Scientist: The target is a DUF4864 domain-containing protein from Rhodobacterales: MFRPMIAAMLFLAGLSFSHPARADDPAAIEAVILSQIDAFRADDFDTAFTFASPNIRRIFRTPDRFGQMVREGYPMVWRPASVQFAPLIEAPDGWVQRVLFTDADGRLHIARYQMIRDGGAWRIDGVALERDAQQGV

The starting design is a nanobody: QVQLVESGGGLVQVGGSLRLSCVVSGSFADYYAMGWYRQAPGKRREMVADIYSDGTTNYAGSVKGRFTISRDNAKKTSYLQMNNVKPEDTGVYYCRLRTYFSYWGQGTQVTVSS

This is the structural model for those sequences.
């Protein structure tokens, strides 16, 4: 399907564009989320915290507080049985990656990961669970 | 299961004042930020103000100096004091709670009339 995505890499010299998602951004975003989940599985909250945005780091200030929140409140993210990605989308509040988690009991949880670019790297700015999806768009 | 309930919306005259409240109930992390967002018809939802547990605040440029966000941690409540309101402040105002996980209220209408 024709989509006028303007990538940072110019296949023809001289094109100017606003800042849409680049062609490699979906894979980079998925890699960040999977790396954090791998760190959760290893209880490596120092590493897991590095994937969080500056805003999230300001809220928790330490990896230990961050890790405690995840373990106590979000076992489907801490110890998922499976992880699947839906297509990356641009939503009114920025770039959103939906992730489908299966927990240890086999229940499906859908999470919306809000993604931001911090310098040259993608970071996770927050997560919203769609089971409680009375959220406005 | 976290629930956010906004109140205090309504009709206000240009130049007037209004105070919004958001009460949070349920079980959530000890460290969180609270915020207010708004959406005018046909427009994107935009940040208005945020306040962190250490008292740090951020404001959208369009409301800085006119709106003040505050919080009462004991009551799990955030307040948005809206002073000198303008027609462009009209919209649905949503409360947001942020841990790593994010929660939204259902919104309260603010209408600024001349």
């Amino acid at each position: 399907m024709f989509r006028p995505m303007i990538a940072a890499m110019l296949f023809l010299a001289g094109l100017s564009f606003s800042h849409p998602a680049r062609a490699d951004d979906p894979a980079a975003i998925e890699a960040v989320i999977l790396s954090q989940i791998d760190a959760f599985r290893a209880d490596d909250f120092d590493t897991a915290f590095t994937f969080a945005s500056p805003n999230i780091r300001r809220i928790f200030r330490t990896p230990d507080r961050f890790g405690q929140m995840v373990r106590e409140g979000y076992p489907m993210v801490w110890r998922p049985a499976s992880v699947q990605f839906a297509p990356l989308i641009e939503a009114p509040d920025g770039w959103v990656q939906r992730v489908l988690f299966t927990d240890a009991d086999g229940r499906l949880h859908i999470a919306r990961y809000q993604m931001i670019r911090d310098g040259g790297a993608w970071r996770i700015d927050g997560v919203a669970l769609e089971r409680d999806a009375q959220q406005g768009v | 299961q976290v629930q956010l309930v906004e109140s205090g919306g309504g009709l206000v005259q240009v130049g007037g004042s209004l105070r919004l409240s958001c009460v949070v109930s349920g079980s959530f992390a000890d460290y969180y930020a609270m915020g207010w967002y708004r959406q005018a018809p046909g427009k994107r939802r935009e940040m208005v103000a945020d306040i962190y547990s250490d008292g740090t605040t951020n404001y959208a440029g369009s409301v800085k100096g006119r709106f003040t966000i505050s919080r009462d941690n004991a009551k799990k409540t955030s307040y948005l004091q809206m002073n000198n309101v303008k027609p462009e402040d009209t919209g649905v105002y949503y409360c947001r709670l942020r841990t790593y996980f994010s929660y939204w209220g259902q919104g309260t209408q603010v209408t600024v009339s001349s």

How does it sit?

Colleague: Numbering each chain sequentially, the binder's CDR1 and CDR2 lie against a helical patch around target R58, I59, F60 and R65. In CDR3, Y100 nestles among hydrophobic side chains and pairs its backbone with the target strand at V127, while R98 forms a salt bridge with target D125. Every structure and outcome here is a prediction, and nothing is measured.

Scientist: What does Y31D do in CDR1?

Colleague: It is computed to be favorable and enters the parent sequence. Aspartate keeps tyrosine's contacts with target I59 and F60, and replaces a hydrogen bond to R65 with a salt bridge. That charge pairing probably explains the gain.

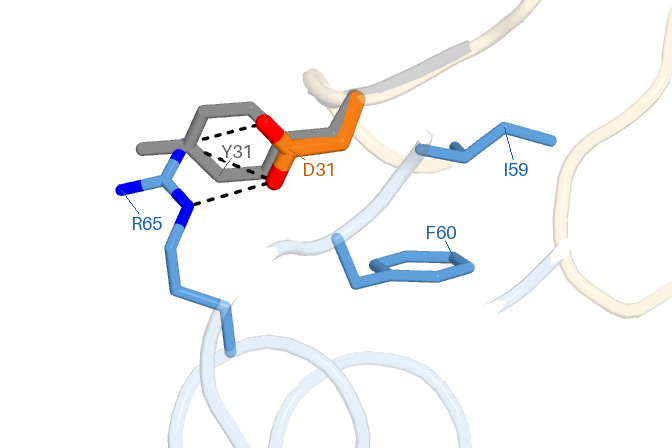
Y31D near target I59, F60 and R65, with the old side chain gray, the new one orange and target residues blue. Each close-up shows one of several predicted models, with close polar atoms joined by dashes; the text follows the consensus of the predictions, so the two can differ.

Scientist: And Y32F+T99S?

Colleague: The pair is computed to be unfavorable and is dropped. Both positions only graze the target, before and after. Elsewhere, binder A29 loses target M69, and R98 loses its hydrogen bond to the target's D125 backbone. Neither change can be blamed individually.

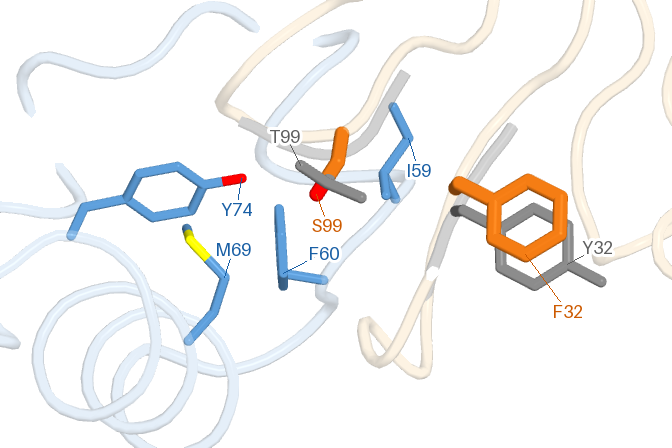
Y32F+T99S with target I59, F60, M69 and Y74.

Scientist: What about Y100F in CDR3?

Colleague: That is computed to be neutral, so tyrosine stays. Phenylalanine gives up the hydrogen bond to target Q36 but keeps the hydrophobic contacts and backbone pairing, suggesting that the hydroxyl adds little.

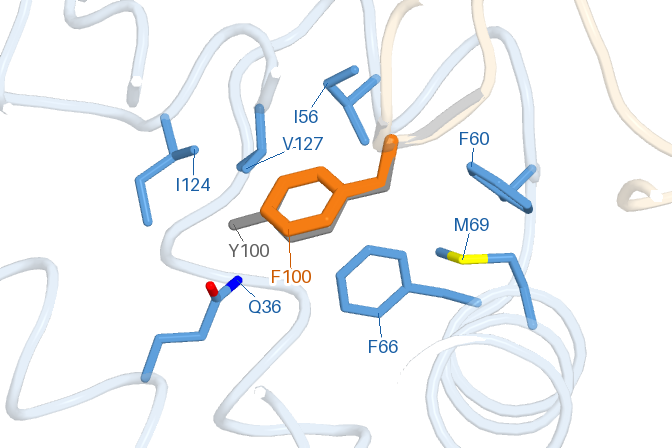
Y100F among target Q36, I56, F60, F66, M69, I124 and V127.

Scientist: And Y100H?

Colleague: It is computed to be strongly unfavorable, and the binder can no longer be placed reliably. A smaller, more polar ring is probably a poor match for the pocket lined by target I56, F66 and M69.

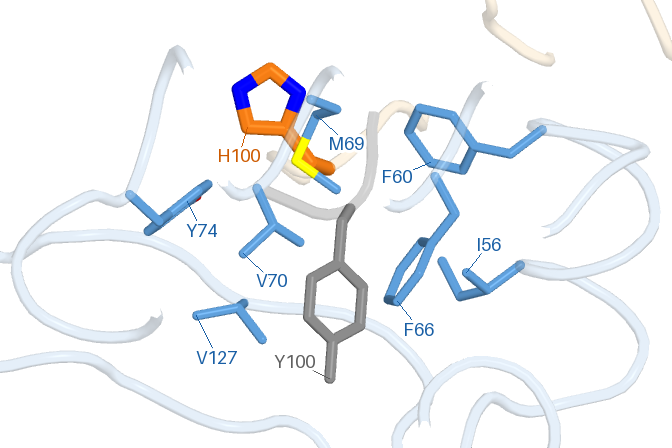
Y100H with target I56, F60, F66, M69, V70, Y74 and V127.

Scientist: How does Y100W fare?

Colleague: This change is computed to be favorable and is kept. Tryptophan leaves target Q36 and I124 but reaches F40, V70 and Y74, still pairing with the V127 backbone. Its larger ring seems to fill the pocket better, even though binder S102 loses its own backbone bond to V127.

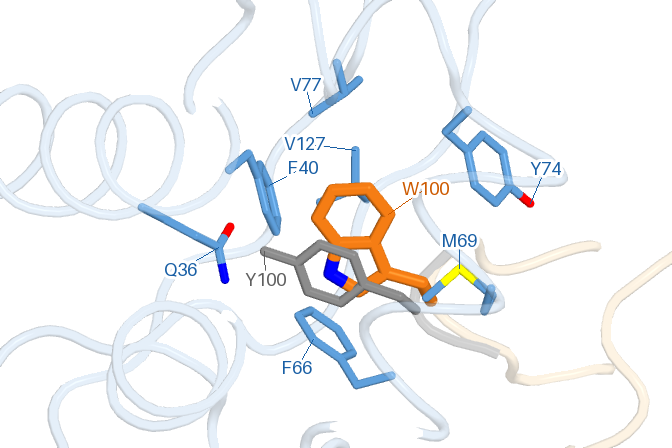
Y100W among target Q36, F40, F66, M69, Y74, V77 and V127.

Scientist: What happens with S102R, further along CDR3?

Colleague: The step is computed to be strongly unfavorable, so serine remains. It has no stable contact, whereas arginine touches target Q114 and engages D125 through both its charge and its backbone. These added contacts don't explain the loss.

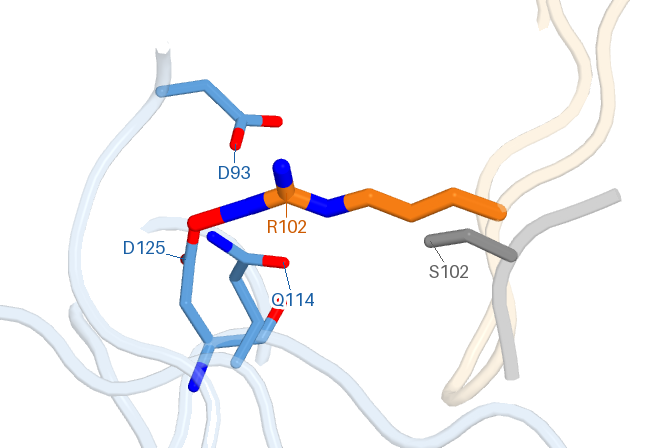
S102R near target D93, Q114 and D125.

Scientist: And R98T, at the start of that loop?

Colleague: It is computed to be highly unfavorable and is discarded. In the parent sequence, R98 now only brushes target N55 and I59. Threonine sits more firmly against I59, but removes a long, positive side chain near the acidic D125, which may be the cost.

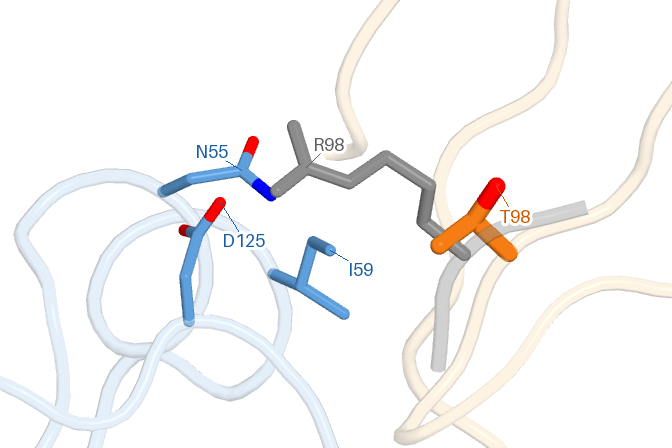
R98T near target N55, I59 and D125.

Scientist: What about S53H+R98T?

Colleague: Together they are computed to be strongly unfavorable, with no dependable binding geometry. The original S53, in CDR2, just skims target I59 and R61. R98T does badly alone, so histidine's effect is unclear beyond offering no rescue.

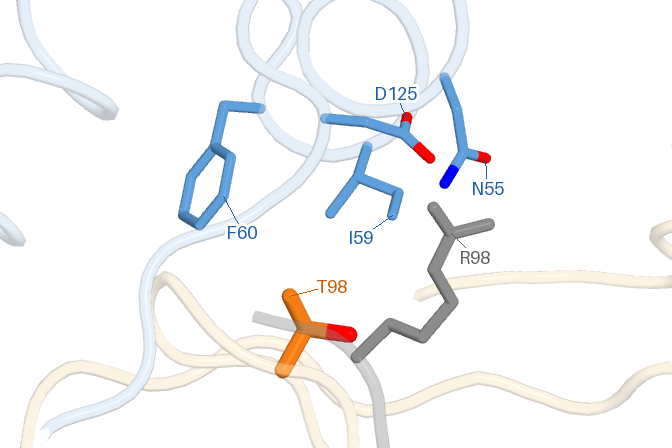
R98T, from S53H+R98T, with target N55, I59, F60 and D125.

Scientist: And A33D+R98I?

Colleague: This pair is computed to be very unfavorable, leaving the binder's position uncertain. It puts a charge in CDR1 beside the hydrophobic target I59 and removes the positive charge at binder position 98. Either could be responsible.

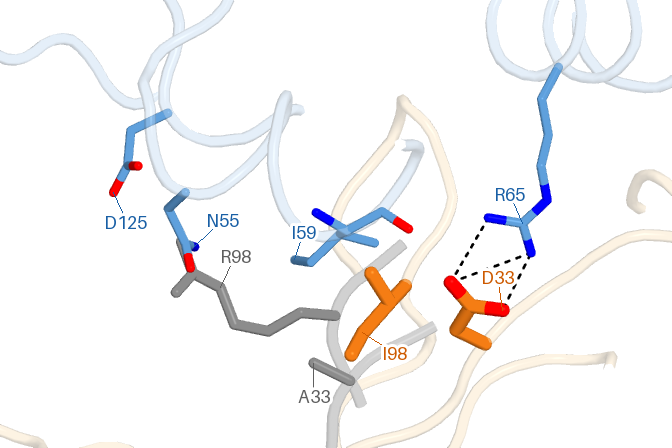
A33D+R98I with target N55, I59, R65 and D125.

Scientist: What comes of D31I+Y52E?

Colleague: It is computed to be strongly unfavorable, again without a trustworthy complex. The binder gives up D31, here salt-bridged to target R61 and R65, and the CDR2 ring lying against R58 and I59. Both losses plausibly matter.

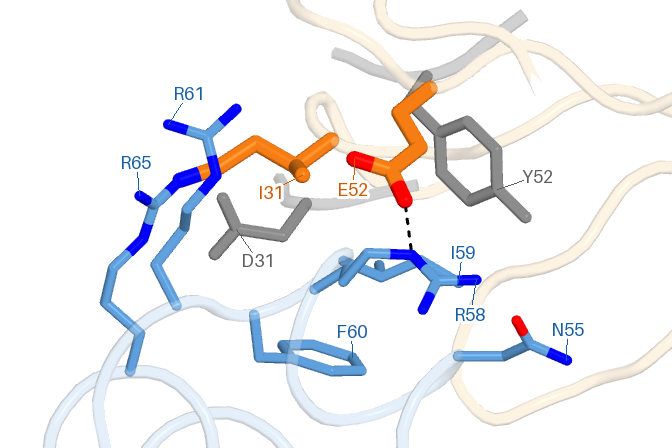
D31I+Y52E with target N55, R58, I59, F60, R61 and R65.

Scientist: And Y52R+F101V?

Colleague: That too is computed to be highly unfavorable, with no reliable placement, so the parent sequence stands. Arginine might be repelled by target R58, while valine replaces a ring resting on target V127 and A128. The step can't separate these effects.

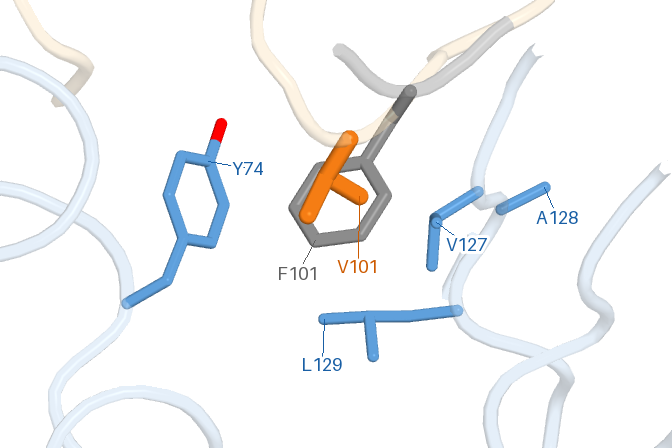
F101V, from Y52R+F101V, with target Y74, V127, A128 and L129.

Scientist: What does R98K do?

Colleague: R98K is computed to be favorable and joins the parent sequence. Where arginine only skims the surface, lysine lies against target I59 and hydrogen-bonds to the D125 backbone, though binder W100 loses touch with F60. Unlike threonine, it retains reach and charge, and its slimmer tip may fit better than arginine's.

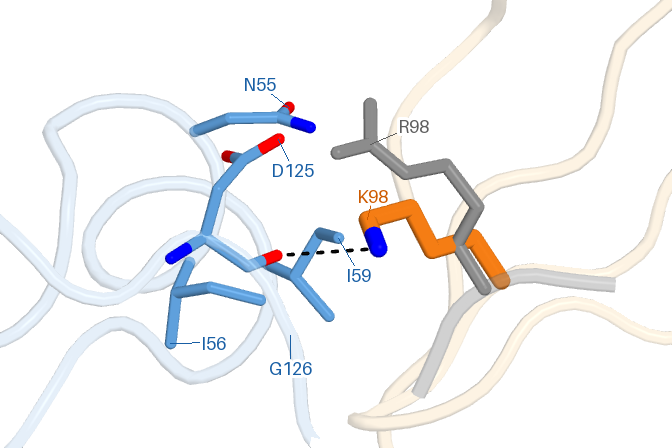
R98K with target N55, I56, I59, D125 and G126.

Scientist: And A33L+F101G?

Colleague: The combination is computed to be favorable, and both are carried forward. Leucine offers target I59 more hydrophobic surface than alanine. Glycine gives up the ring's contacts with target A128, D132 and A133 but makes a backbone hydrogen bond with V127. Binder A29 also regains M69, and D54 pairs with R58, while D31 loses R61. Either change, or both, could supply the gain.

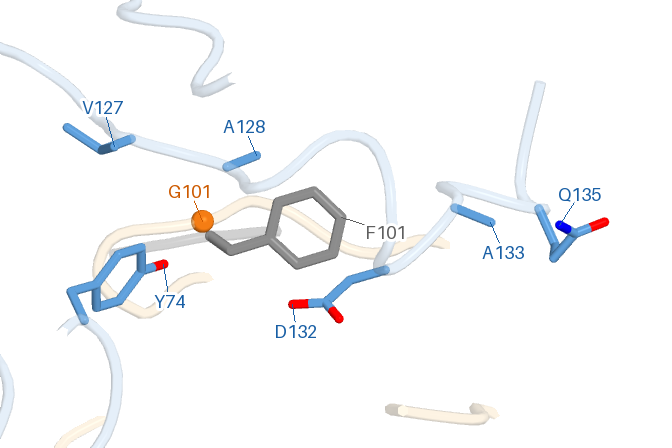
F101G, from A33L+F101G, with target Y74, V127, A128, D132, A133 and Q135.

Scientist: How about D31S?

Colleague: It is computed to be unfavorable, so aspartate stays. Serine still touches target I59 and F60 but cannot form the salt bridge with R65, supporting a role for the charge. Binder T56 also loses its hydrogen bond to target R58.

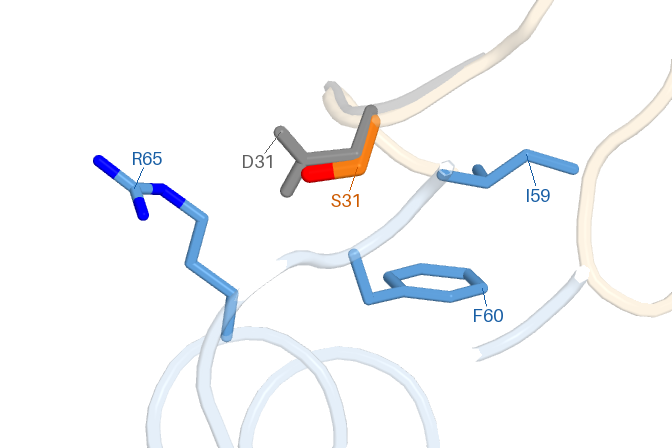
D31S near target I59, F60 and R65.

Scientist: And D31S+Y32V?

Colleague: This is computed to be strongly unfavorable and is set aside. Besides the salt bridge, binder position 31 now loses target I59, and A29 loses M69. Since D31S alone costs less, Y32 may help shape CDR1 despite hardly meeting the target.

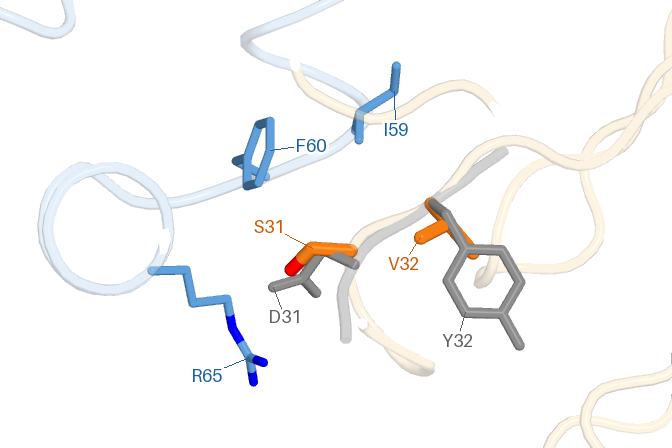
D31S+Y32V near target I59, F60 and R65.

Scientist: What about Y52E by itself?

Colleague: It is computed to be unfavorable, and tyrosine is retained. Glutamate forms salt bridges with target R58 and R61 but forfeits the I59 contact and a hydrogen bond to N55. Binder D54 and T56 also lose R58, so the new pairing apparently displaces existing ones.

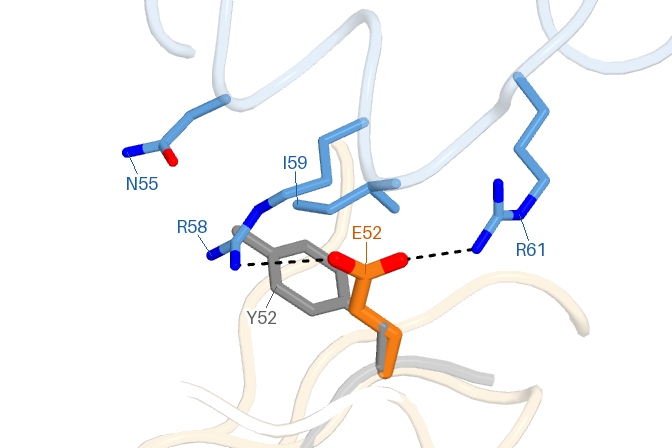
Y52E with target N55, R58, I59 and R61.

Scientist: And D54E, also in CDR2?

Colleague: That is computed to be about neutral, leaving the parent sequence unchanged. The longer acid loses the salt bridge to target R58 and only grazes R61, so that bridge seems dispensable.

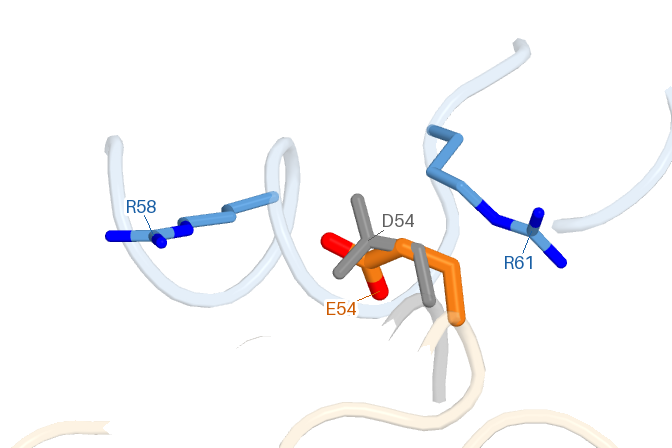
D54E near target R58 and R61.

Scientist: Which design comes out best overall?

Colleague: The one carrying Y31D+A33L+R98K+Y100W+F101G, computed to be far more favorable than the start, with a confidently modelled interface: QVQLVESGGGLVQVGGSLRLSCVVSGSFADDYLMGWYRQAPGKRREMVADIYSDGTTNYAGSVKGRFTISRDNAKKTSYLQMNNVKPEDTGVYYCRLKTWGSYWGQGTQVTVSS

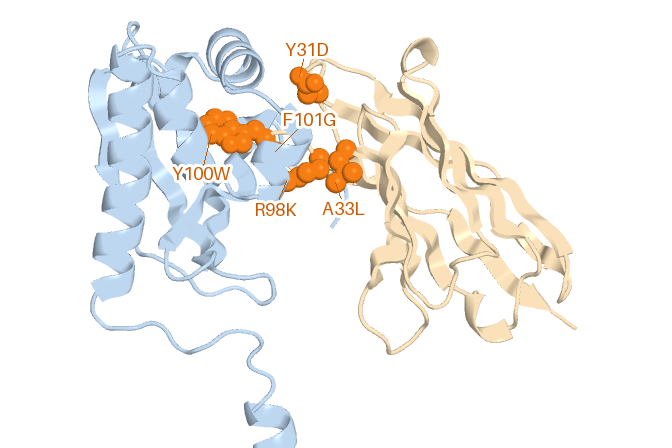
The final complex, with the target pale blue, the binder pale orange and side chains that differ from the start as orange spheres.

Scientist: So what does this target want from a binder?

Colleague: The predictions favor a large, hydrophobic aromatic at binder position 100, with tryptophan the best of those tried, filling the pocket around target F40, F66 and M69 while the CDR3 backbone pairs with V127. They favor lysine at 98, reaching past target I59 to D125, aspartate at 31 opposite R65, and tyrosine at 52 against R58 and I59. Leucine at 33 and glycine at 101 are favored as a pair, while position 54 accepts either acid.

They argue against histidine at 100, threonine at 98, arginine at 102, losing the charge at 31, and trading the ring at 52 for glutamate. Valine at 32 also looks risky. A new salt bridge is not enough in itself: the one favored at 31 leaves the neighboring hydrophobic contacts in place.